# Antibody variants against a sigma-70 region 2 protein

The starting design is an antibody Fv whose VH and VL loops sit on a mostly helical surface of the target, an RNA polymerase sigma-70 region 2 domain-containing protein from Planococcaceae. All structures and binding effects here are computed, and none has been measured in a laboratory.

Target sequence: MRADERLIKALLQRDKKAFEELYDRYHLLLWKIVAEAEADHRICEQLVTQVFKQVWQKPHEFMGDKRLALLLIECCRAKMKERPRPRAICLNSIEPQVCCG

Starting design: VH: QVQLVQSGAEVKKPGSSVKVSCKASGGNFELSIISWVRQAPGQGLEYLGEVLPMFDDINYNKKFKGRVTITADKSTSTAYMELSSLRSEDTAVYYCARLRLLGSRRLRNADYWGQGTMVTVSS VL: DVVMTQSPLSLPVTLGQPASISCRSSQSLLSSFGNTYLNWFQQRPGQSPRRLIYKVSNRASGVPDRFSGSGSGTDFTLKISRVEAEDVGVYYCMQDLRVPSTFGQGTKLEIK

Numbering runs sequentially along each chain. VH L31, M54 and F55 cover a hydrophobic patch formed by target F19, Y23 and W56, while VL F33 lies against target R6, L7, A10 and their neighbors. Around them, charged antibody side chains pair with target K16, K17, E20, E21, D24 and K53. Each mutant is built from and compared with the template, the best design so far.

## 1. VH positions 100 and 108

What happens when CDR-H3 takes both R to G at position 100 and R to Y at position 108? VH R100 forms a salt bridge with target E20, and VH R108 touches target H27 and hydrogen-bonds to the backbone of D24.

Predicted binding is weaker, and no reliable pose emerges. Removing two positive charges beside an acidic surface may be the cause, though the replacements cannot be judged separately here.

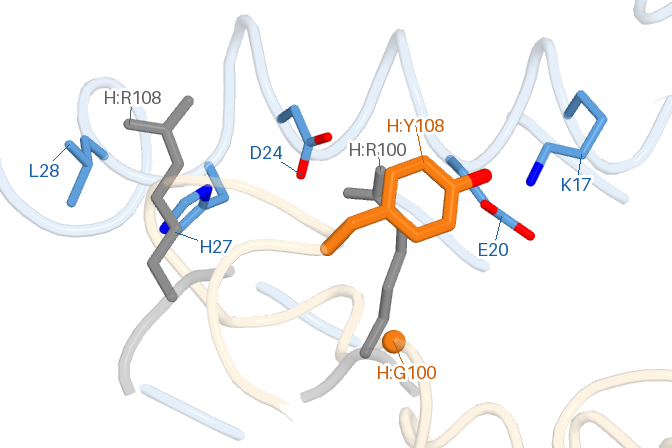
VH R to G at position 100 and R to Y at position 108 near target E20, D24 and H27, with old side chains gray, new ones orange and target residues blue. These views use one predicted model apiece and draw its polar contacts as dashes; the text follows the consensus of the predictions, so the two can differ.

## 2. VH position 28

What does N to D at position 28 do in CDR-H1? The asparagine hydrogen-bonds to target T49.

The mutant is inferior by the score, and its placement is uncertain. Aspartate is similar in size but cannot donate a side-chain hydrogen bond, and its charge may be unwelcome near target E45.

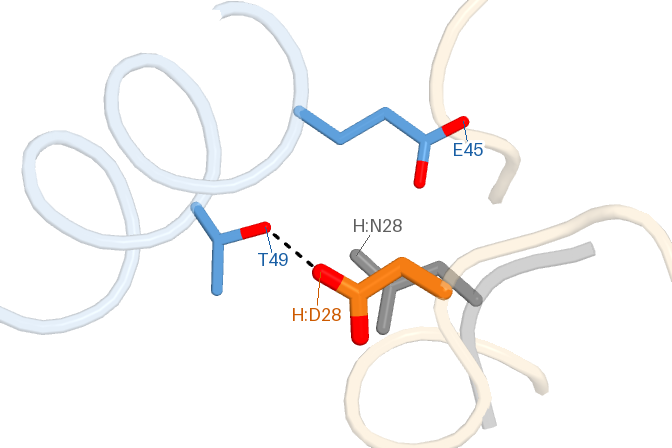
VH N to D at position 28, with target E45 and T49.

## 3. VH position 100

How does R to N at position 100 fare? A short, neutral amide replaces the arginine that pairs with target E20.

Predicted binding weakens, and the model settles on no dependable pose. Neither asparagine nor glycine can form the salt bridge, which suggests that this template relies on a positive charge reaching E20.

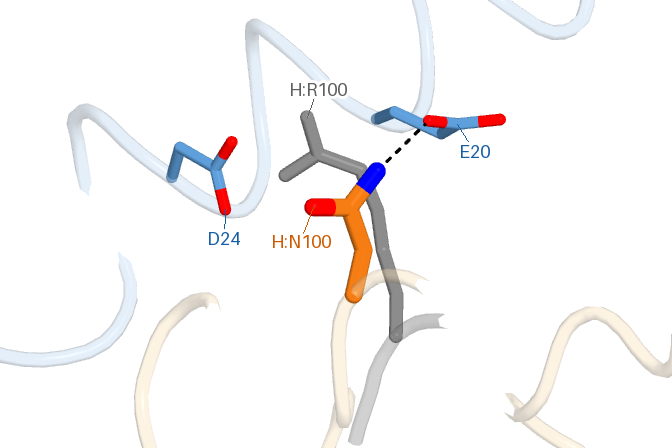
VH R to N at position 100, with target E20 and D24.

## 4. VH position 31

What follows from L to Q at position 31 in CDR-H1? The leucine rests against target F19, Y23 and T49.

This mutant is superior by the score and becomes the template. VH Q31 hydrogen-bonds to target Y23, so a polar tip may suit this edge of the hydrophobic patch. The gain comes even though VH R108 leaves target H27 and VL K55 loses its salt bridge to target D24.

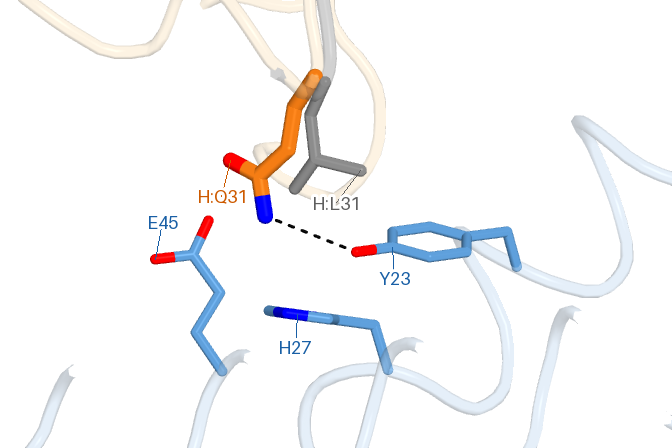
VH L to Q at position 31, with target Y23, H27 and E45.

## 5. VH position 99

What is the effect of L to R at position 99 in CDR-H3? The leucine has no consistent contact with the target.

Predicted binding is stronger, and the replacement is carried forward. VH R99 forms a salt bridge with target E20, which apparently outweighs the like charge of nearby target K17. A backbone hydrogen bond also appears between VL S32 and target R6.

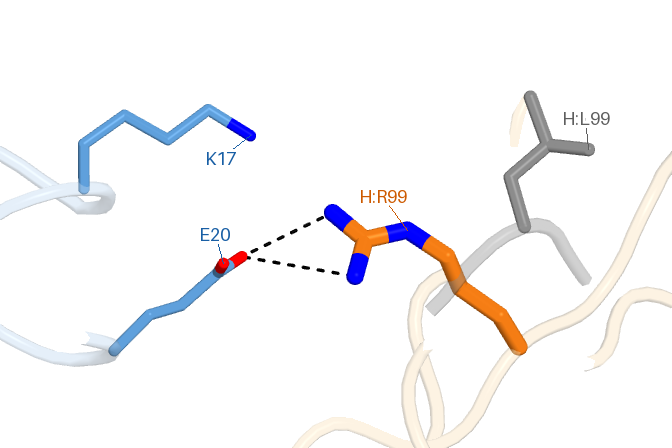
VH L to R at position 99, with target K17 and E20.

## 6. VH position 55

How does the design respond to F to Y at position 55 in CDR-H2? The phenylalanine lies against target F19 and W56.

The mutant is far inferior by the score and cannot be placed with confidence. Tyrosine adds only a hydroxyl, but that group may crowd the aromatic patch or be buried without a hydrogen-bond partner.

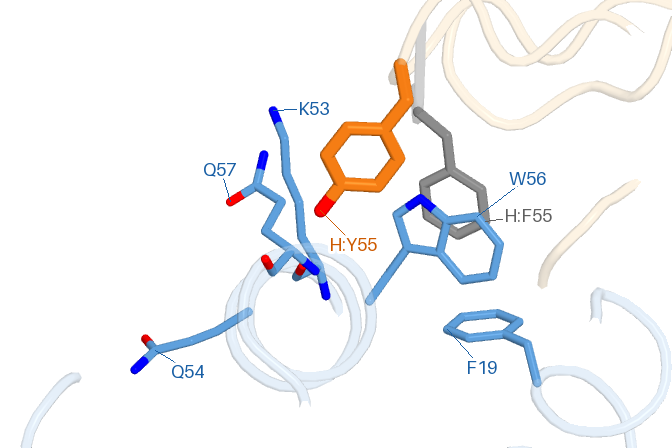
VH F to Y at position 55, with target F19, K53 and W56.

## 7. VH position 55

What about F to I at position 55? A branched aliphatic side chain replaces the ring that meets target F19 and W56.

Predicted binding is about the same, so the template keeps phenylalanine. VH I55 reaches both residues, suggesting that nonpolar contact matters more here than aromaticity. The pose shifts: VH I33 meets target E20, and VH E50 pairs with target K16 while nearing the like charge of E20. VH L101 and L102 both leave target F19.

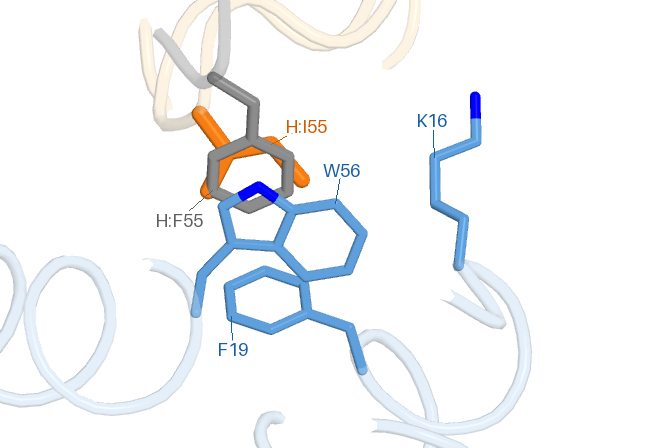
VH F to I at position 55, with target K16, F19 and W56.

## 8. VH position 99 and VL position 32

What comes of pairing R to G at position 99 in VH with S to P at position 32 in VL? The arginine bridges to target E20, and the serine has a backbone hydrogen bond with target R6.

Predicted binding is much weaker, with no trustworthy pose. Glycine removes the charge, while proline lacks a backbone NH and restricts the loop's shape. Either or both could be responsible.

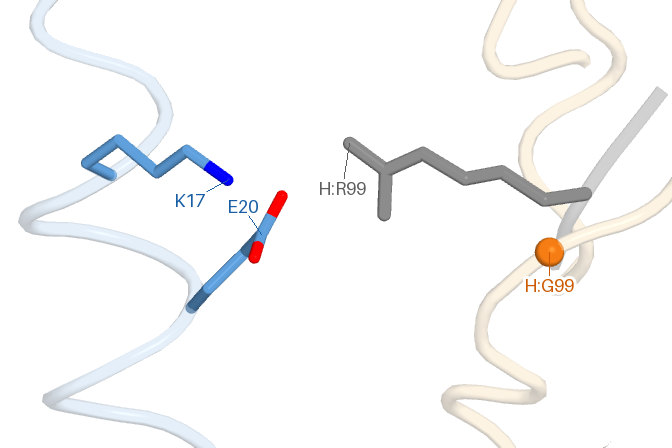
VH R to G at position 99, with target K17 and E20.

## 9. VH position 54 and VL position 33

How do M to T at position 54 in VH and F to D at position 33 in VL act together? The methionine touches target K53, and the phenylalanine spans target R6, L7, A10, A18 and E21.

By the score the pair is far inferior, and its pose is unresolved. Aspartate would strip away a broad nonpolar contact and put an acid near E21, but the shorter reach of threonine may also contribute.

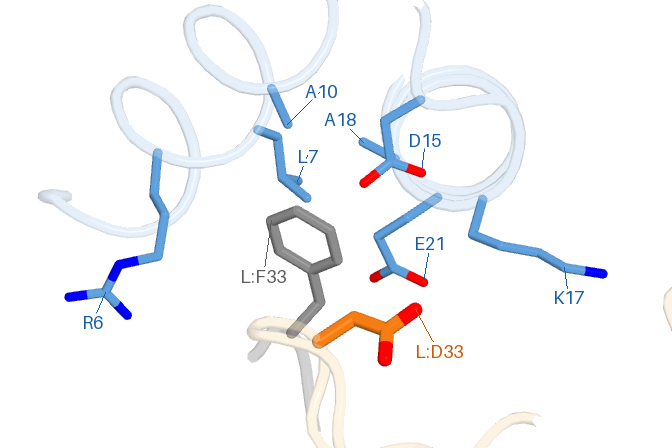
VL F to D at position 33, with target R6, L7, A10, A18 and E21.

## 10. VH position 54

What does M to Q at position 54 do by itself? The methionine lies against target K53, and glutamine is about as long.

Predicted binding becomes far weaker, and no clear pose is found. Since length is roughly preserved, the likely problem is a polar amide where a nonpolar side chain fits better.

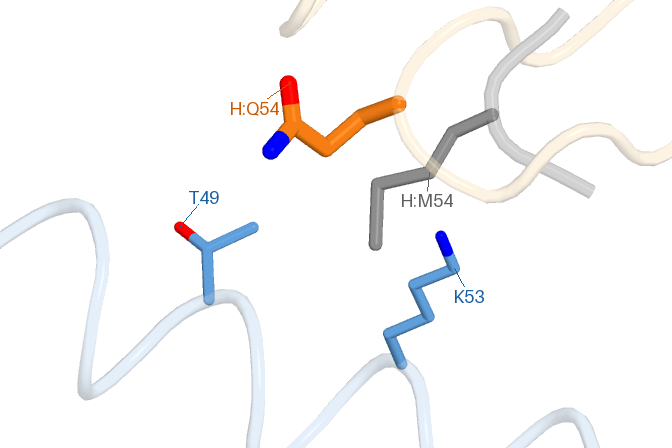
VH M to Q at position 54, with target T49 and K53.

## 11. VH position 103 and VL position 35

What results from G to N at position 103 in VH plus N to H at position 35 in VL? The glycine has a backbone hydrogen bond with target Y23, and the VL asparagine hydrogen-bonds to target E21.

The mutant is far inferior by the score. Both hydrogen bonds survive, and VL H35 adds packing against E21, so the direct contacts do not explain the drop. VH R105 and R108 lose salt bridges to target D24, which may signal a disturbed CDR-H3, but neither replacement can be singled out.

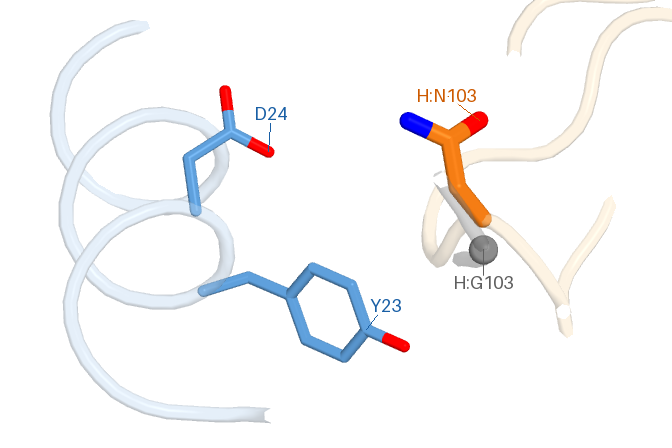
VH G to N at position 103, with target Y23 and D24.

## 12. VH position 102

How does L to F at position 102 play out in CDR-H3? The leucine contacts target F19, Y23 and T49.

The mutant is about level by the score, and the template stands. The ring meets the same residues, so extra bulk seems to add little. Elsewhere, target K53 gains contact with VH F55 and loses its salt bridge with VH E30.

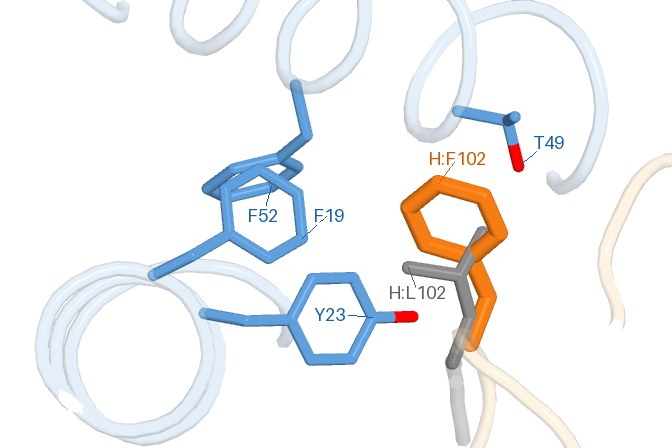
VH L to F at position 102, with target F19, Y23, T49 and F52.

## 13. VH position 106

What happens with R to G at position 106? This CDR-H3 arginine makes no lasting contact with the target.

Predicted binding is essentially unchanged, and the replacement is not kept. Glycine does not engage the target either, so this side chain probably contributes little to the interface.

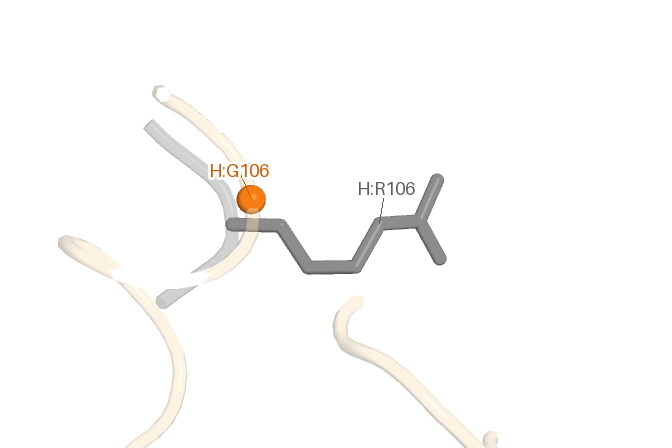
VH R to G at position 106, with no target residue close enough to draw.

## 14. VH positions 55 and 102

What if F to I at position 55 is combined with L to G at position 102? The phenylalanine touches target F19 and W56, and the leucine touches target F19, Y23 and T49.

The combination is superior by the score, and both replacements enter the template. VH I55 holds F19 and W56, while VH G102 only grazes target Y23 and D24. VH Q31, I33 and E50 gain contacts with target E45, E20 and K16, respectively. CDR-H3 gives up packing on F19, a backbone hydrogen bond to Y23 and a salt bridge to D24.

Isoleucine alone made little difference on the same template, so the gain points to glycine, by itself or in concert with isoleucine. A less bulky, more flexible CDR-H3 may let the other VH loops settle closer.

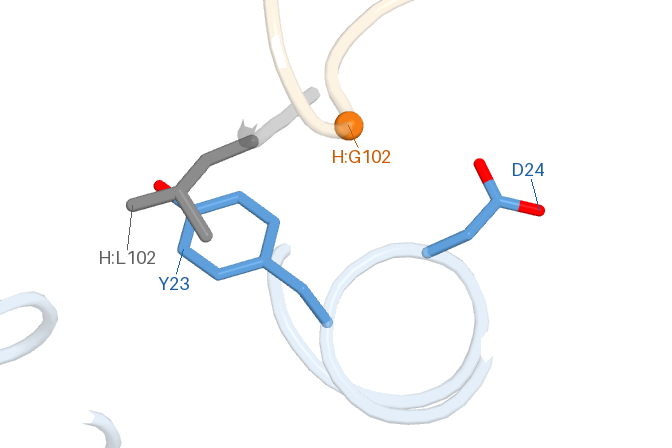
VH L to G at position 102, with target Y23 and D24.

## 15. VH position 108 and VL position 37

How do R to K at position 108 in VH and Y to R at position 37 in VL fare together? VH R108 now has no stable target contact, whereas the tyrosine leans on target K17.

Predicted binding is weaker. VH K108 stays unengaged, and VL R37 bridges to target E20 but sits near the positive K17. VL K55 also loses its salt bridge to target E21, and VH M54 leaves target Y23, although new contacts form elsewhere. Crowded positive charge is a plausible cause, but neither replacement is tested alone.

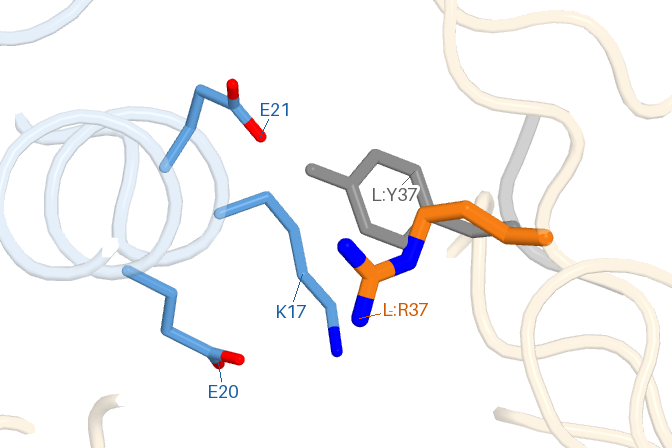
VL Y to R at position 37, with target K17, E20 and E21.

## 16. VH position 55

What is the effect of I to L at position 55? The isoleucine sits against target F19 and W56.

The two are comparable by the score, and isoleucine stays. Leucine keeps both contacts and adds target K53, consistent with a site that accepts several nonpolar shapes.

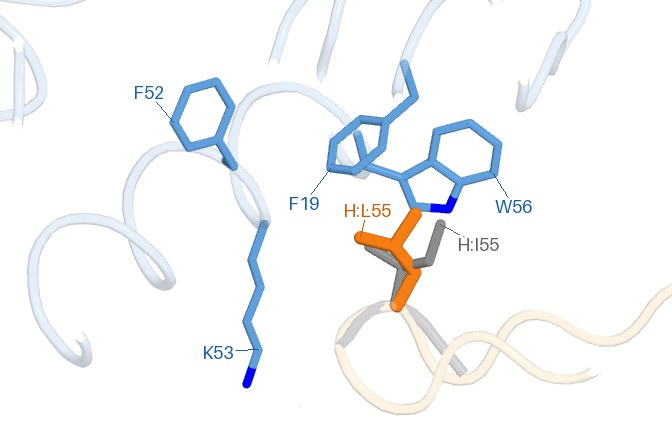
VH I to L at position 55, with target F19, F52, K53 and W56.

## 17. VH position 57

What does D to E at position 57 do in CDR-H2? The aspartate lies against target K16 and forms a salt bridge with it.

Predicted binding hardly moves, so the template is retained. The longer glutamate keeps the bridge and reaches target W56. Target K16 gains a backbone hydrogen bond with VH I58 but loses its bridge to VH E50, and these changes may cancel.

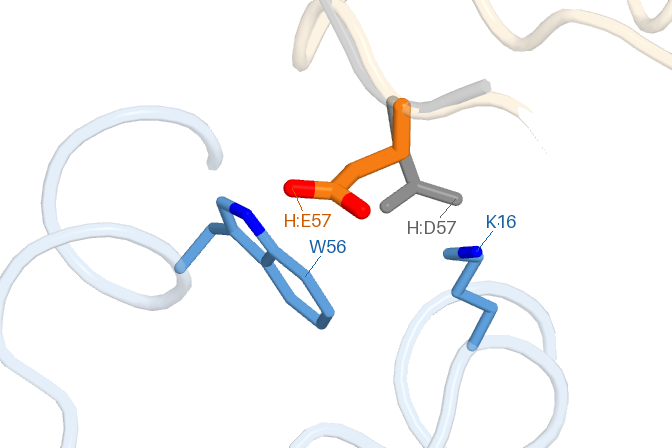
VH D to E at position 57, with target K16 and W56.

## The best design and what the target wants

Mutant 14 is the best of the series, far superior to the start by the score and with a confidently predicted interface. Its replacements are all in VH: L to Q at position 31, F to I at position 55, L to R at position 99 and L to G at position 102.

Final design: VH: QVQLVQSGAEVKKPGSSVKVSCKASGGNFEQSIISWVRQAPGQGLEYLGEVLPMIDDINYNKKFKGRVTITADKSTSTAYMELSSLRSEDTAVYYCARRRLGGSRRLRNADYWGQGTMVTVSS VL: DVVMTQSPLSLPVTLGQPASISCRSSQSLLSSFGNTYLNWFQQRPGQSPRRLIYKVSNRASGVPDRFSGSGSGTDFTLKISRVEAEDVGVYYCMQDLRVPSTFGQGTKLEIK

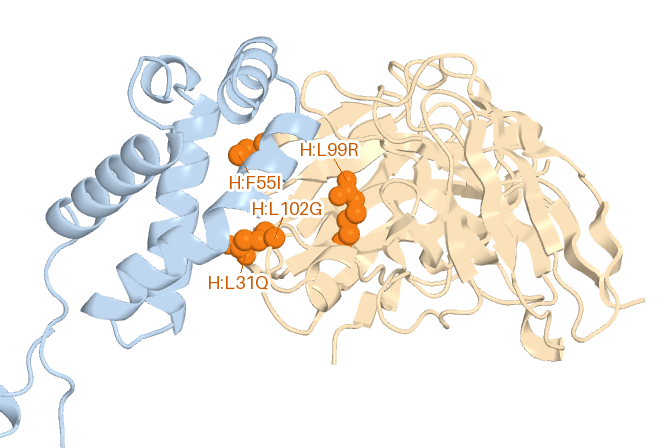
The whole final complex, with the target pale blue, the antibody pale orange and side chains that differ from the start as orange spheres.

The predictions favor nonpolar cover over target F19, Y23 and W56, with methionine at VH 54 and isoleucine or leucine at VH 55, where phenylalanine also serves in an earlier template. They favor glycine at VH 102 alongside that aliphatic residue, and glutamine at VH 31, which in the final pose hydrogen-bonds to target E45 and T49. VL F33 provides another broad contact, though it is never replaced alone.

Around these patches, the predictions favor complementary charges, notably VH R99 opposite target E20. In the final model, VH E50 and D57 meet target K16, with either acid acceptable at VH 57. VH E30 pairs with target K53, VL D96 with target K17, and VL K55 with target E21.

The predictions argue against tyrosine at VH 55, glutamine at VH 54 and, in the starting design, aspartate at VH 28 or loss of VH R100. Evidence from paired replacements also advises caution with glycine at VH 99, asparagine at VH 103 and changes to the CDR-L1 residues that face the target.